# Mutations in a nanobody directed at a DUF1292 protein

The target is the DUF1292 domain-containing protein of Negativicoccus succinicivorans.

Target sequence: MNDTEVKERLAELGVVETEAEDEVLLVQDFADGRYAVITDSEGRAPETFAEELYWTLYADDGEFLWTVTIQDGAALADLLAAGAGDEDLITRMSDLRAKNTEEFLNRQ

Starting nanobody (VHH), numbered sequentially along the chain: QVQLQESGGGLVQPGGSLRLSCAASGFDISINDMYWVRQAPEKGLEWVSTIIFDTDKTYYKESVKGRFTVSRDNAKNTLYLQMNSLKPEDAAQYYCATGGLFGGKINLGYRGQGTQVTVSS

Computed backbone of the complex, before any changes:
Amino acid sequence: MNDTEVKERLAELGVVETEAEDEVLLVQDFADGRYAVITDSEGRAPETFAEELYWTLYADDGEFLWTVTIQDGAALADLLAAGAGDEDLITRMSDLRAKNTEEFLNRQ
Amino acid sequence: QVQLQESGGGLVQPGGSLRLSCAASGFDISINDMYWVRQAPEKGLEWVSTIIFDTDKTYYKESVKGRFTVSRDNAKNTLYLQMNSLKPEDAAQYYCATGGLFGGKINLGYRGQGTQVTVSS
């Protein structure tokens, strides 16, 4: 799946390009007011979806909650498409975060 | 605003003990993985210990296992590091950190100013 196909699929799954302070952000809103921002490793909107992406959850008032690394844009789209609602998705993202962290720590 | 403030460092003799504290504000430590890292003079940052929020599982650098214990008090939003049997090689500035992993490294964008641990005979 190329970057155009991934971007289109993410848009169909509710990921929206939003302008903020002279930059474009990729944002996913949840019904309770929480939102996620999807970035590259520099904290900016990704220029490619073939590399690692960072999905960061924020509270409705903008308070940072946590971040999870996603393998690439296709993996992100698959995670979003498999959802059974907001809480199911957020739980699966948190489980992936814990798994990624434990794998990193086991290599230390 | 995310803020972390370390305290409890000091001067101890080899074999001594210290308890470090990390008071957090602007976020909830009970839903964040928390890290202790340290930096000795003229050396890079070194990972020391981590506590995983959803399981409370703890991890330690091999050289500190059995001597250091990481813990937290979620009601006080505070992380702790109990350091026993201190050695000269443990002397460093100690930081607590959060923010997960970026590029396979600990995200140091959210860390405090640190607290100094000095071990001397």

Every structure and every effect on binding described here is a computational prediction, not a measurement.

## CDR3 and the target surface around Phe64

In the event of Gly109→Ser, affinity for the target is predicted to increase. This binder position lies in CDR3, and neither residue keeps a stable contact with the target. New packing appears elsewhere: binder Asp33 meets target Thr101, binder Ile52 meets target Leu105, and binder Phe102 meets target Ser41. Serine allows the backbone less freedom than glycine and may help set the shape of the loop, although no direct contact accounts for the gain. The variant becomes the parent sequence, the design on which the next mutation is made and against which it is judged.

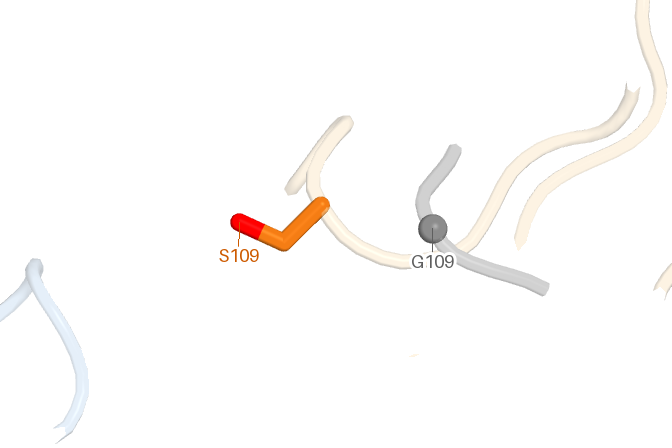
Gly109→Ser, with the old residue in gray and the new in orange; target residues, blue in close-ups, are too distant to appear here. Here and below, any dashes link polar atoms that lie close in one sampled model; a bond that most other predictions lack is treated as absent in the text.

Following Gly100→His, the nanobody is expected to bind the target more strongly. The CDR3 glycine only grazes target Thr67, whereas histidine packs against both that strand residue and target Phe64. The pose shifts, bringing binder Ile52 onto target Ala98 and binder Phe53 onto target Trp66, while binder Asp54 hydrogen-bonds to target Ser94. In exchange, binder Val2 and Phe27 leave target Phe64, and binder Asn32 loses its hydrogen bond to the backbone of target Leu65. The ring plausibly fills space that glycine leaves empty. His100 is carried forward.

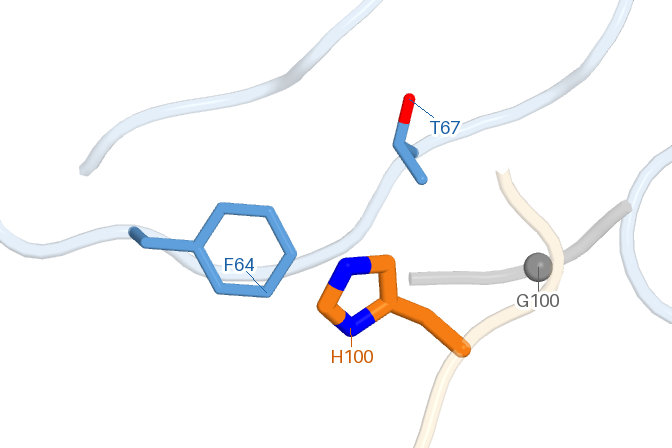
Gly100→His, shown with target Phe64 and Thr67.

## CDR2 and CDR3 along the target helix and strand

The modelled grip of the Phe53→His variant on the target loosens sharply. In the parent sequence, this CDR2 phenylalanine lies against target Trp66 and Arg97. Histidine hydrogen-bonds to target Ser94 and Arg97 and packs against Arg97 and Ala98, but gives up Trp66. The salt bridge from binder Asp54 to target Arg97 also disappears. The new hydrogen bonds apparently cannot make up for a nonpolar ring beside the tryptophan, and Phe53 is retained.

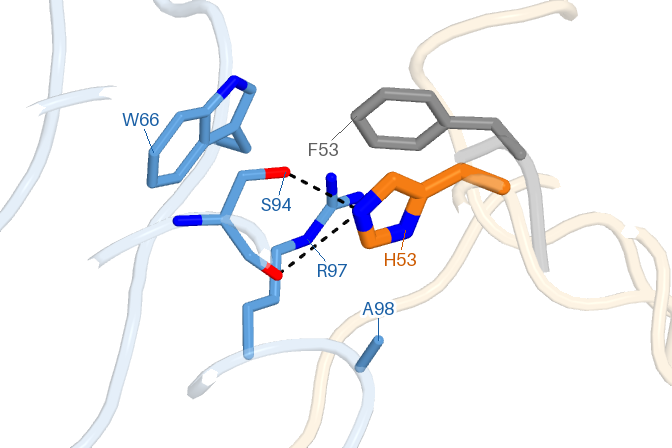
Phe53→His, shown with target Trp66, Ser94, Arg97 and Ala98.

All told, the His100→Thr variant is predicted to bind the target more weakly. Threonine only brushes target Phe64 and Thr67, the two residues on which histidine rests, and binder Tyr59 loses its packing with target Asn106. Taken with the glycine comparison, this suggests that position 100 needs a side chain with enough reach and surface to lie against this patch. The parent sequence keeps histidine.

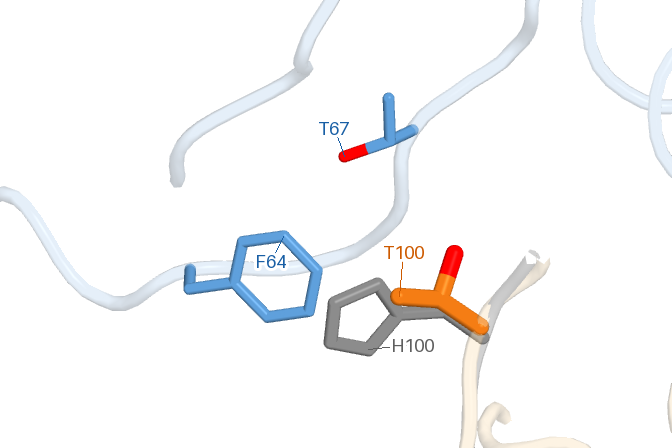
His100→Thr, shown with target Phe64 and Thr67.

For Gly104→Trp, predicted affinity is down by a wide margin. This CDR3 glycine sits at the edge of contact with target Tyr54 and Phe104. Despite its size, tryptophan makes only glancing contact with target Glu52 and Phe104, and the backbone of neighbouring binder Gly103 loses its hydrogen bond to target Tyr54. A bulky residue may disturb a loop shape that glycine permits. The mutation is dropped.

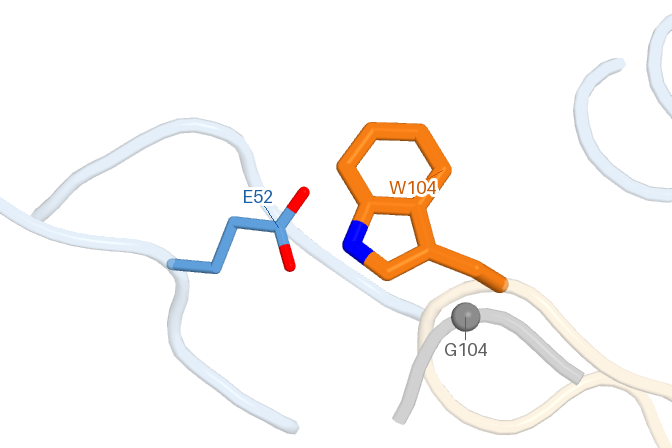
Gly104→Trp, shown with target Glu52.

With Thr55→Ser in CDR2, affinity for the target is expected to decrease. Threonine lightly touches target Ala98, while serine, which lacks its methyl group, has no lasting contact. The methyl may supply a little nonpolar surface or steady the loop, but so faint a contact is an incomplete explanation. Thr55 stays.

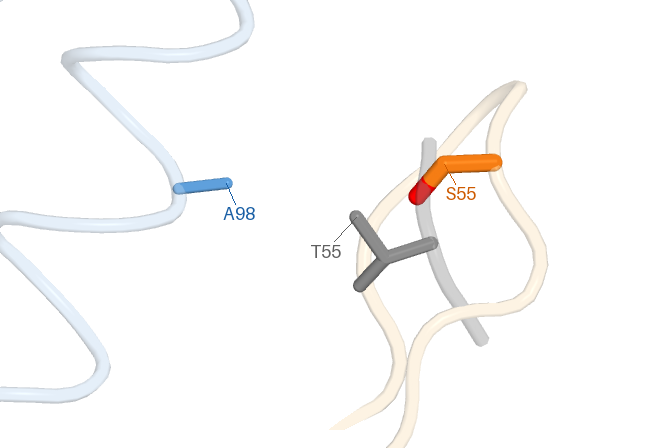
Thr55→Ser, shown with target Ala98.

Following Phe53→Arg, the nanobody is predicted to bind far more weakly. The variant cannot be placed reliably on the target, so what replaces the packing against target Trp66 and Arg97 is unknown. One reasonable inference is that it suffers both from losing the nonpolar ring, as the histidine variant does, and from bringing a positive charge toward target Arg97. The parent sequence is unchanged.

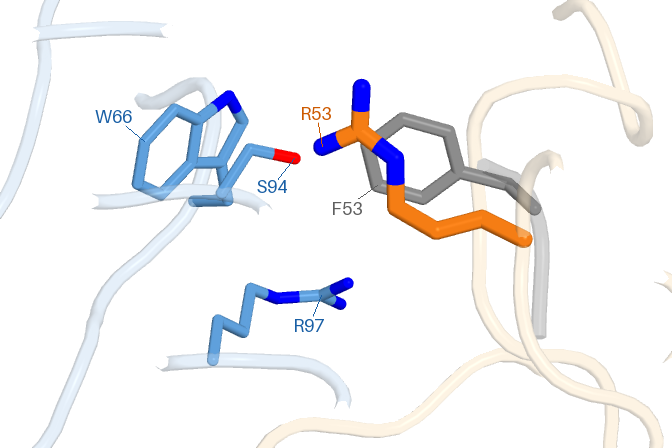
Phe53→Arg, shown with target Trp66, Ser94 and Arg97.

The computed grip of the Ile52→Thr variant loosens considerably. Isoleucine in CDR2 packs against target Ala98 and Thr101, whereas the smaller, more polar threonine scarcely reaches Thr101. Among other changes, binder Tyr59 loses a hydrogen bond to target Glu102. Binder Asp54 is no longer close to the like charge of target Asp95, but this seems not to offset the lost hydrophobic contact with the helix. Ile52 is kept.

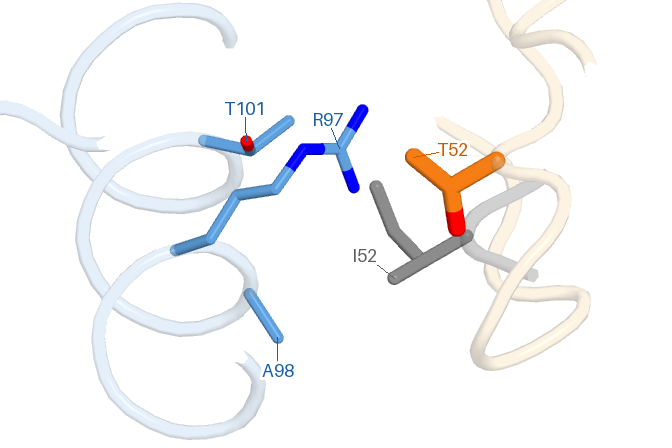
Ile52→Thr, shown with target Arg97, Ala98 and Thr101.

Overall, the Gly104→Met variant is modelled as binding the target more weakly. Methionine finds no consistent partner in place of glycine's marginal contacts, and the pose shifts. Binder Ile31, Asn32 and Asp33 gain hydrogen bonds, but Asp33 loses its salt bridge to target Arg97, and binder Ile52 leaves target Ala98 and Thr101. Neither methionine nor tryptophan packs usefully here, which is consistent with glycine serving a conformational role. Gly104 remains.

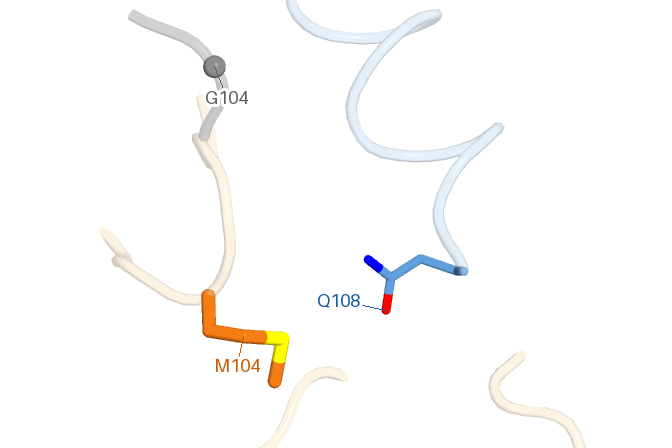
Gly104→Met, with the previous binder overlaid on the new pose and target Gln108 drawn.

For Ile106→Leu, computed affinity is down steeply. Both isomers pack against target Phe104 from CDR3, so the local contact does not explain the difference. Farther away, the salt bridge between binder Lys57 and target Glu102 is lost, as is the packing of binder Tyr59 on target Asn106. Moving the branch point of the side chain may alter how the nanobody seats along the helix. Isoleucine is retained.

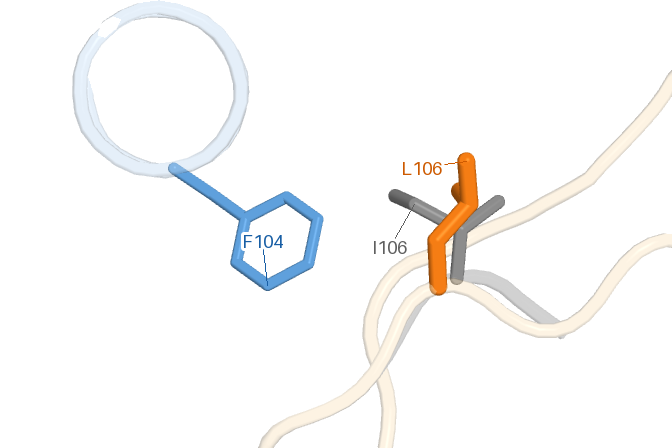
Ile106→Leu, shown with target Phe104.

In the event of Phe53→Asp + Tyr59→Lys, affinity for the target is predicted to decrease. Aspartate loses the ring's contacts with target Trp66 and Arg97 and forms no steady interaction, even though its charge complements the arginine. At the other CDR2 site, tyrosine packs against target Glu102, Leu105 and Asn106 and hydrogen-bonds to Glu102, while lysine keeps only Leu105. The pose also shifts. Lost aromatic surface is a likely cause, but the two mutations' contributions cannot be separated. Neither is adopted.

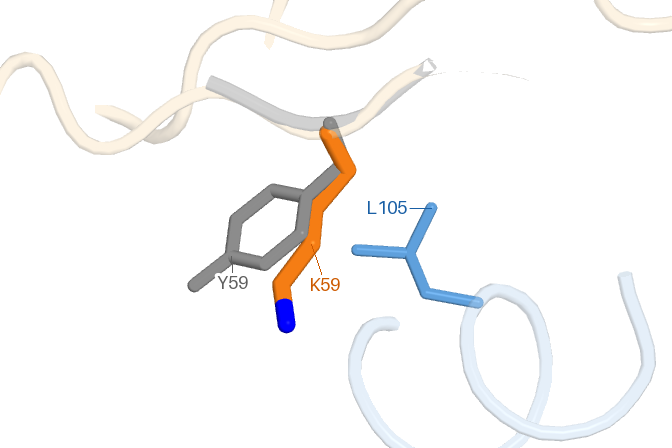
Tyr59→Lys, with the previous binder overlaid on the new pose and target Leu105 drawn.

## CDR3 between the target helix and loops

Following Leu101→Val + Tyr110→Trp, the nanobody is expected to bind more strongly. Valine preserves leucine's packing with target Asn100 and Phe104 and adds target Thr101. Tryptophan reaches target Phe64, where tyrosine has no stable contact. In the shifted pose, binder Val2 and Phe27 return to target Phe64 and binder Ile31 meets target Leu65, although binder Asp33 loses its salt bridge and binder Ile52 its packing on target Ala98 and Thr101. A compact side chain at the helix and a larger ring at target Phe64 may both help, but neither is tested alone. Both enter the parent sequence.

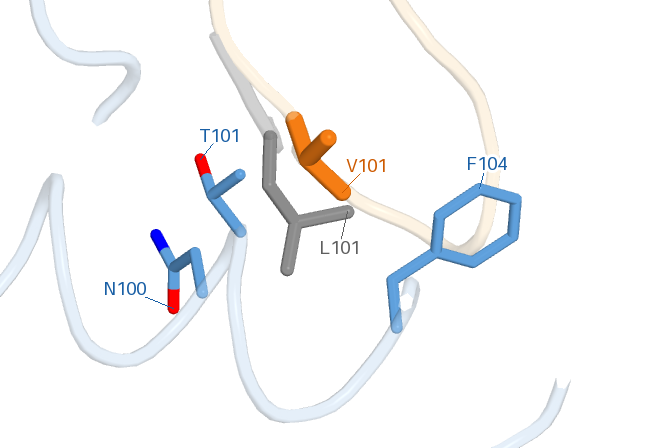
Leu101→Val, with the previous binder overlaid on the new pose and target Asn100, Thr101 and Phe104 drawn.

The predicted grip of the Asn107→Lys variant on the target tightens. Asparagine at this CDR3 position merely skims target Tyr54 and Thr69. The longer, positively charged lysine forms a salt bridge with Glu52 in a target loop. With no contact changes evident elsewhere, this charge pair is the likeliest source of the gain. Lys107 is carried forward.

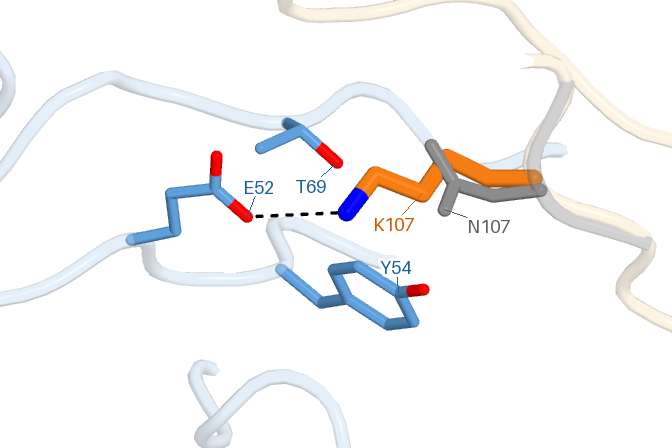
Asn107→Lys, shown with target Glu52, Tyr54 and Thr69.

## CDR1 and the start of CDR2

All told, the Ile31→Val + Thr50→Phe variant is predicted to bind much more weakly. In CDR1, valine keeps the hydrogen bond from its backbone to target Arg97 but loses isoleucine's packing with target Leu65. In CDR2, phenylalanine adds target Phe104 to threonine's contact with Leu105. Meanwhile, binder framework residue Trp47 leaves target Leu105, and binder Tyr59 loses its hydrogen bond to target Asn106. The cost could come from shortening residue 31, from crowding around residue 50, or from both. The pair is discarded.

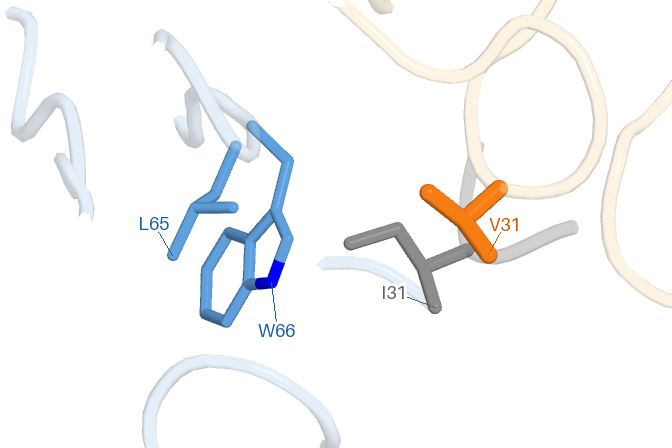
Ile31→Val, shown with target Leu65 and Trp66.

For Asn32→Trp, predicted affinity is markedly down. The CDR1 asparagine hydrogen-bonds to the backbone of target Leu65, while tryptophan holds no steady contact. The nanobody repositions, separating binder Phe27 from target Phe64 and binder Ile31 from target Leu65 and Arg97. Regained contacts, including binder Phe53 with target Trp66, evidently do not compensate. A small polar side chain appears better suited to this strand backbone than a bulky ring, and Asn32 stays.

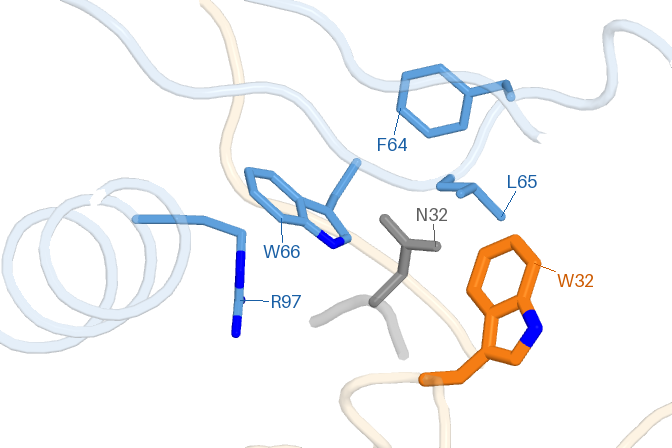
Asn32→Trp, shown with target Phe64, Leu65, Trp66 and Arg97.

## The middle of CDR3 and the target strands

With Val101→Leu + Phe102→Arg, affinity for the target is expected to decrease greatly. Restoring leucine removes the contact with target Thr101 while keeping Asn100 and Phe104. Phenylalanine spans target Glu52, Thr69 and Gln71, whereas arginine packs only against target Tyr54 and forms no salt bridge with Glu52. The pose shifts, and binder Phe27 and Ile31 again lose their contacts. Either mutation could be responsible, and neither is kept.

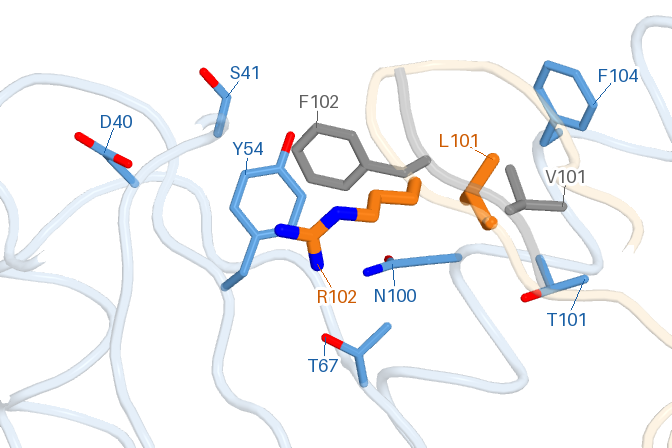
Val101→Leu + Phe102→Arg, with the previous binder overlaid on the new pose and target residues including Tyr54, Thr67, Asn100, Thr101 and Phe104 drawn.

Following Phe102→Ser, the nanobody is modelled as binding far more weakly. Serine hydrogen-bonds to target Glu52 and packs against target Tyr54 and Thr69, and the backbones of binder Val101 and Gly103 gain hydrogen bonds to target Thr69 and Glu52, respectively. However, the ring's packing with target Glu52 and Gln71 is gone, along with the salt bridge from binder Lys107. As at position 53, added hydrogen bonds seem a poor exchange for a phenyl ring, and here they may also compete with the lysine for Glu52. Phe102 is retained.

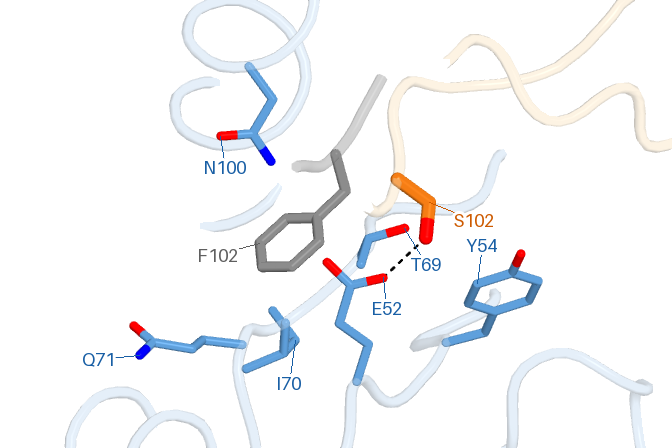
Phe102→Ser, shown with target Glu52, Tyr54, Thr69, Ile70, Gln71 and Asn100.

## The whole interface

The best design carries Gly100→His + Leu101→Val + Asn107→Lys + Gly109→Ser + Tyr110→Trp, all in CDR3. It is predicted to bind far more strongly than the starting nanobody, and its interface is modelled with confidence.

Final sequence: QVQLQESGGGLVQPGGSLRLSCAASGFDISINDMYWVRQAPEKGLEWVSTIIFDTDKTYYKESVKGRFTVSRDNAKNTLYLQMNSLKPEDAAQYYCATGHVFGGKIKLSWRGQGTQVTVSS

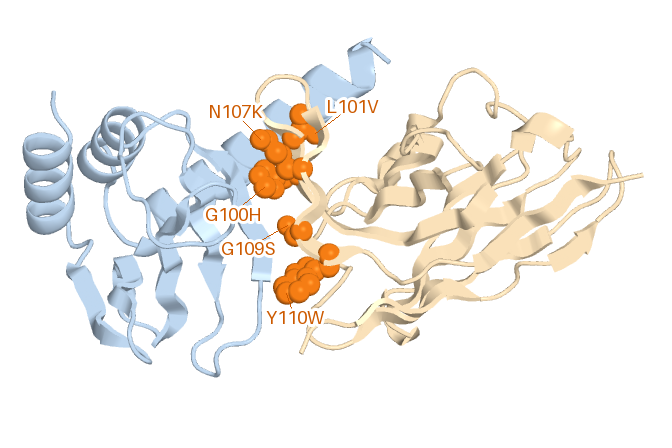
The final complex, with the target in pale blue, the binder in pale orange and the side chains that differ from the start as orange spheres.

The predictions favor a binder that covers both the target's strands and its helix. On the strand side, binder His100 packs against target Tyr54, Thr67, Val68 and Thr69 and hydrogen-bonds to Thr69, and it is preferred to glycine or threonine. Beside it, the favored arrangement is a phenyl ring at binder position 102 and a positive side chain at 107 that reaches target Glu52. Aromatic binder residues Phe27 and Trp110 lie against target Phe64, while hydrophobic Ile31 and small, polar Asn32 of the binder engage target Leu65.

Along the helix, the predictions favor mainly nonpolar packing: binder Phe53 on target Arg97, binder Val101 and Ile106 on target Phe104, and binder Trp47, Thr50 and Tyr59 on target Leu105. The evidence for binder positions 31, 50, 59, 101 and 110 comes only from paired mutations, and that for 27 and 47 only from modelled contacts. Binder Ile52, Thr55, Gly104 and Ser109 are also preferred to the alternatives tried, although they are not among the main final contacts.

The changes predicted to weaken binding, and so to be avoided, are polar or charged replacements for binder Phe53 and Phe102, large side chains at positions 32 and 104, and smaller ones at 52, 55 and 100. Even exchanging isoleucine for leucine at 106 is costly in the models, and new hydrogen bonds do not rescue the variants that give up a well-placed ring.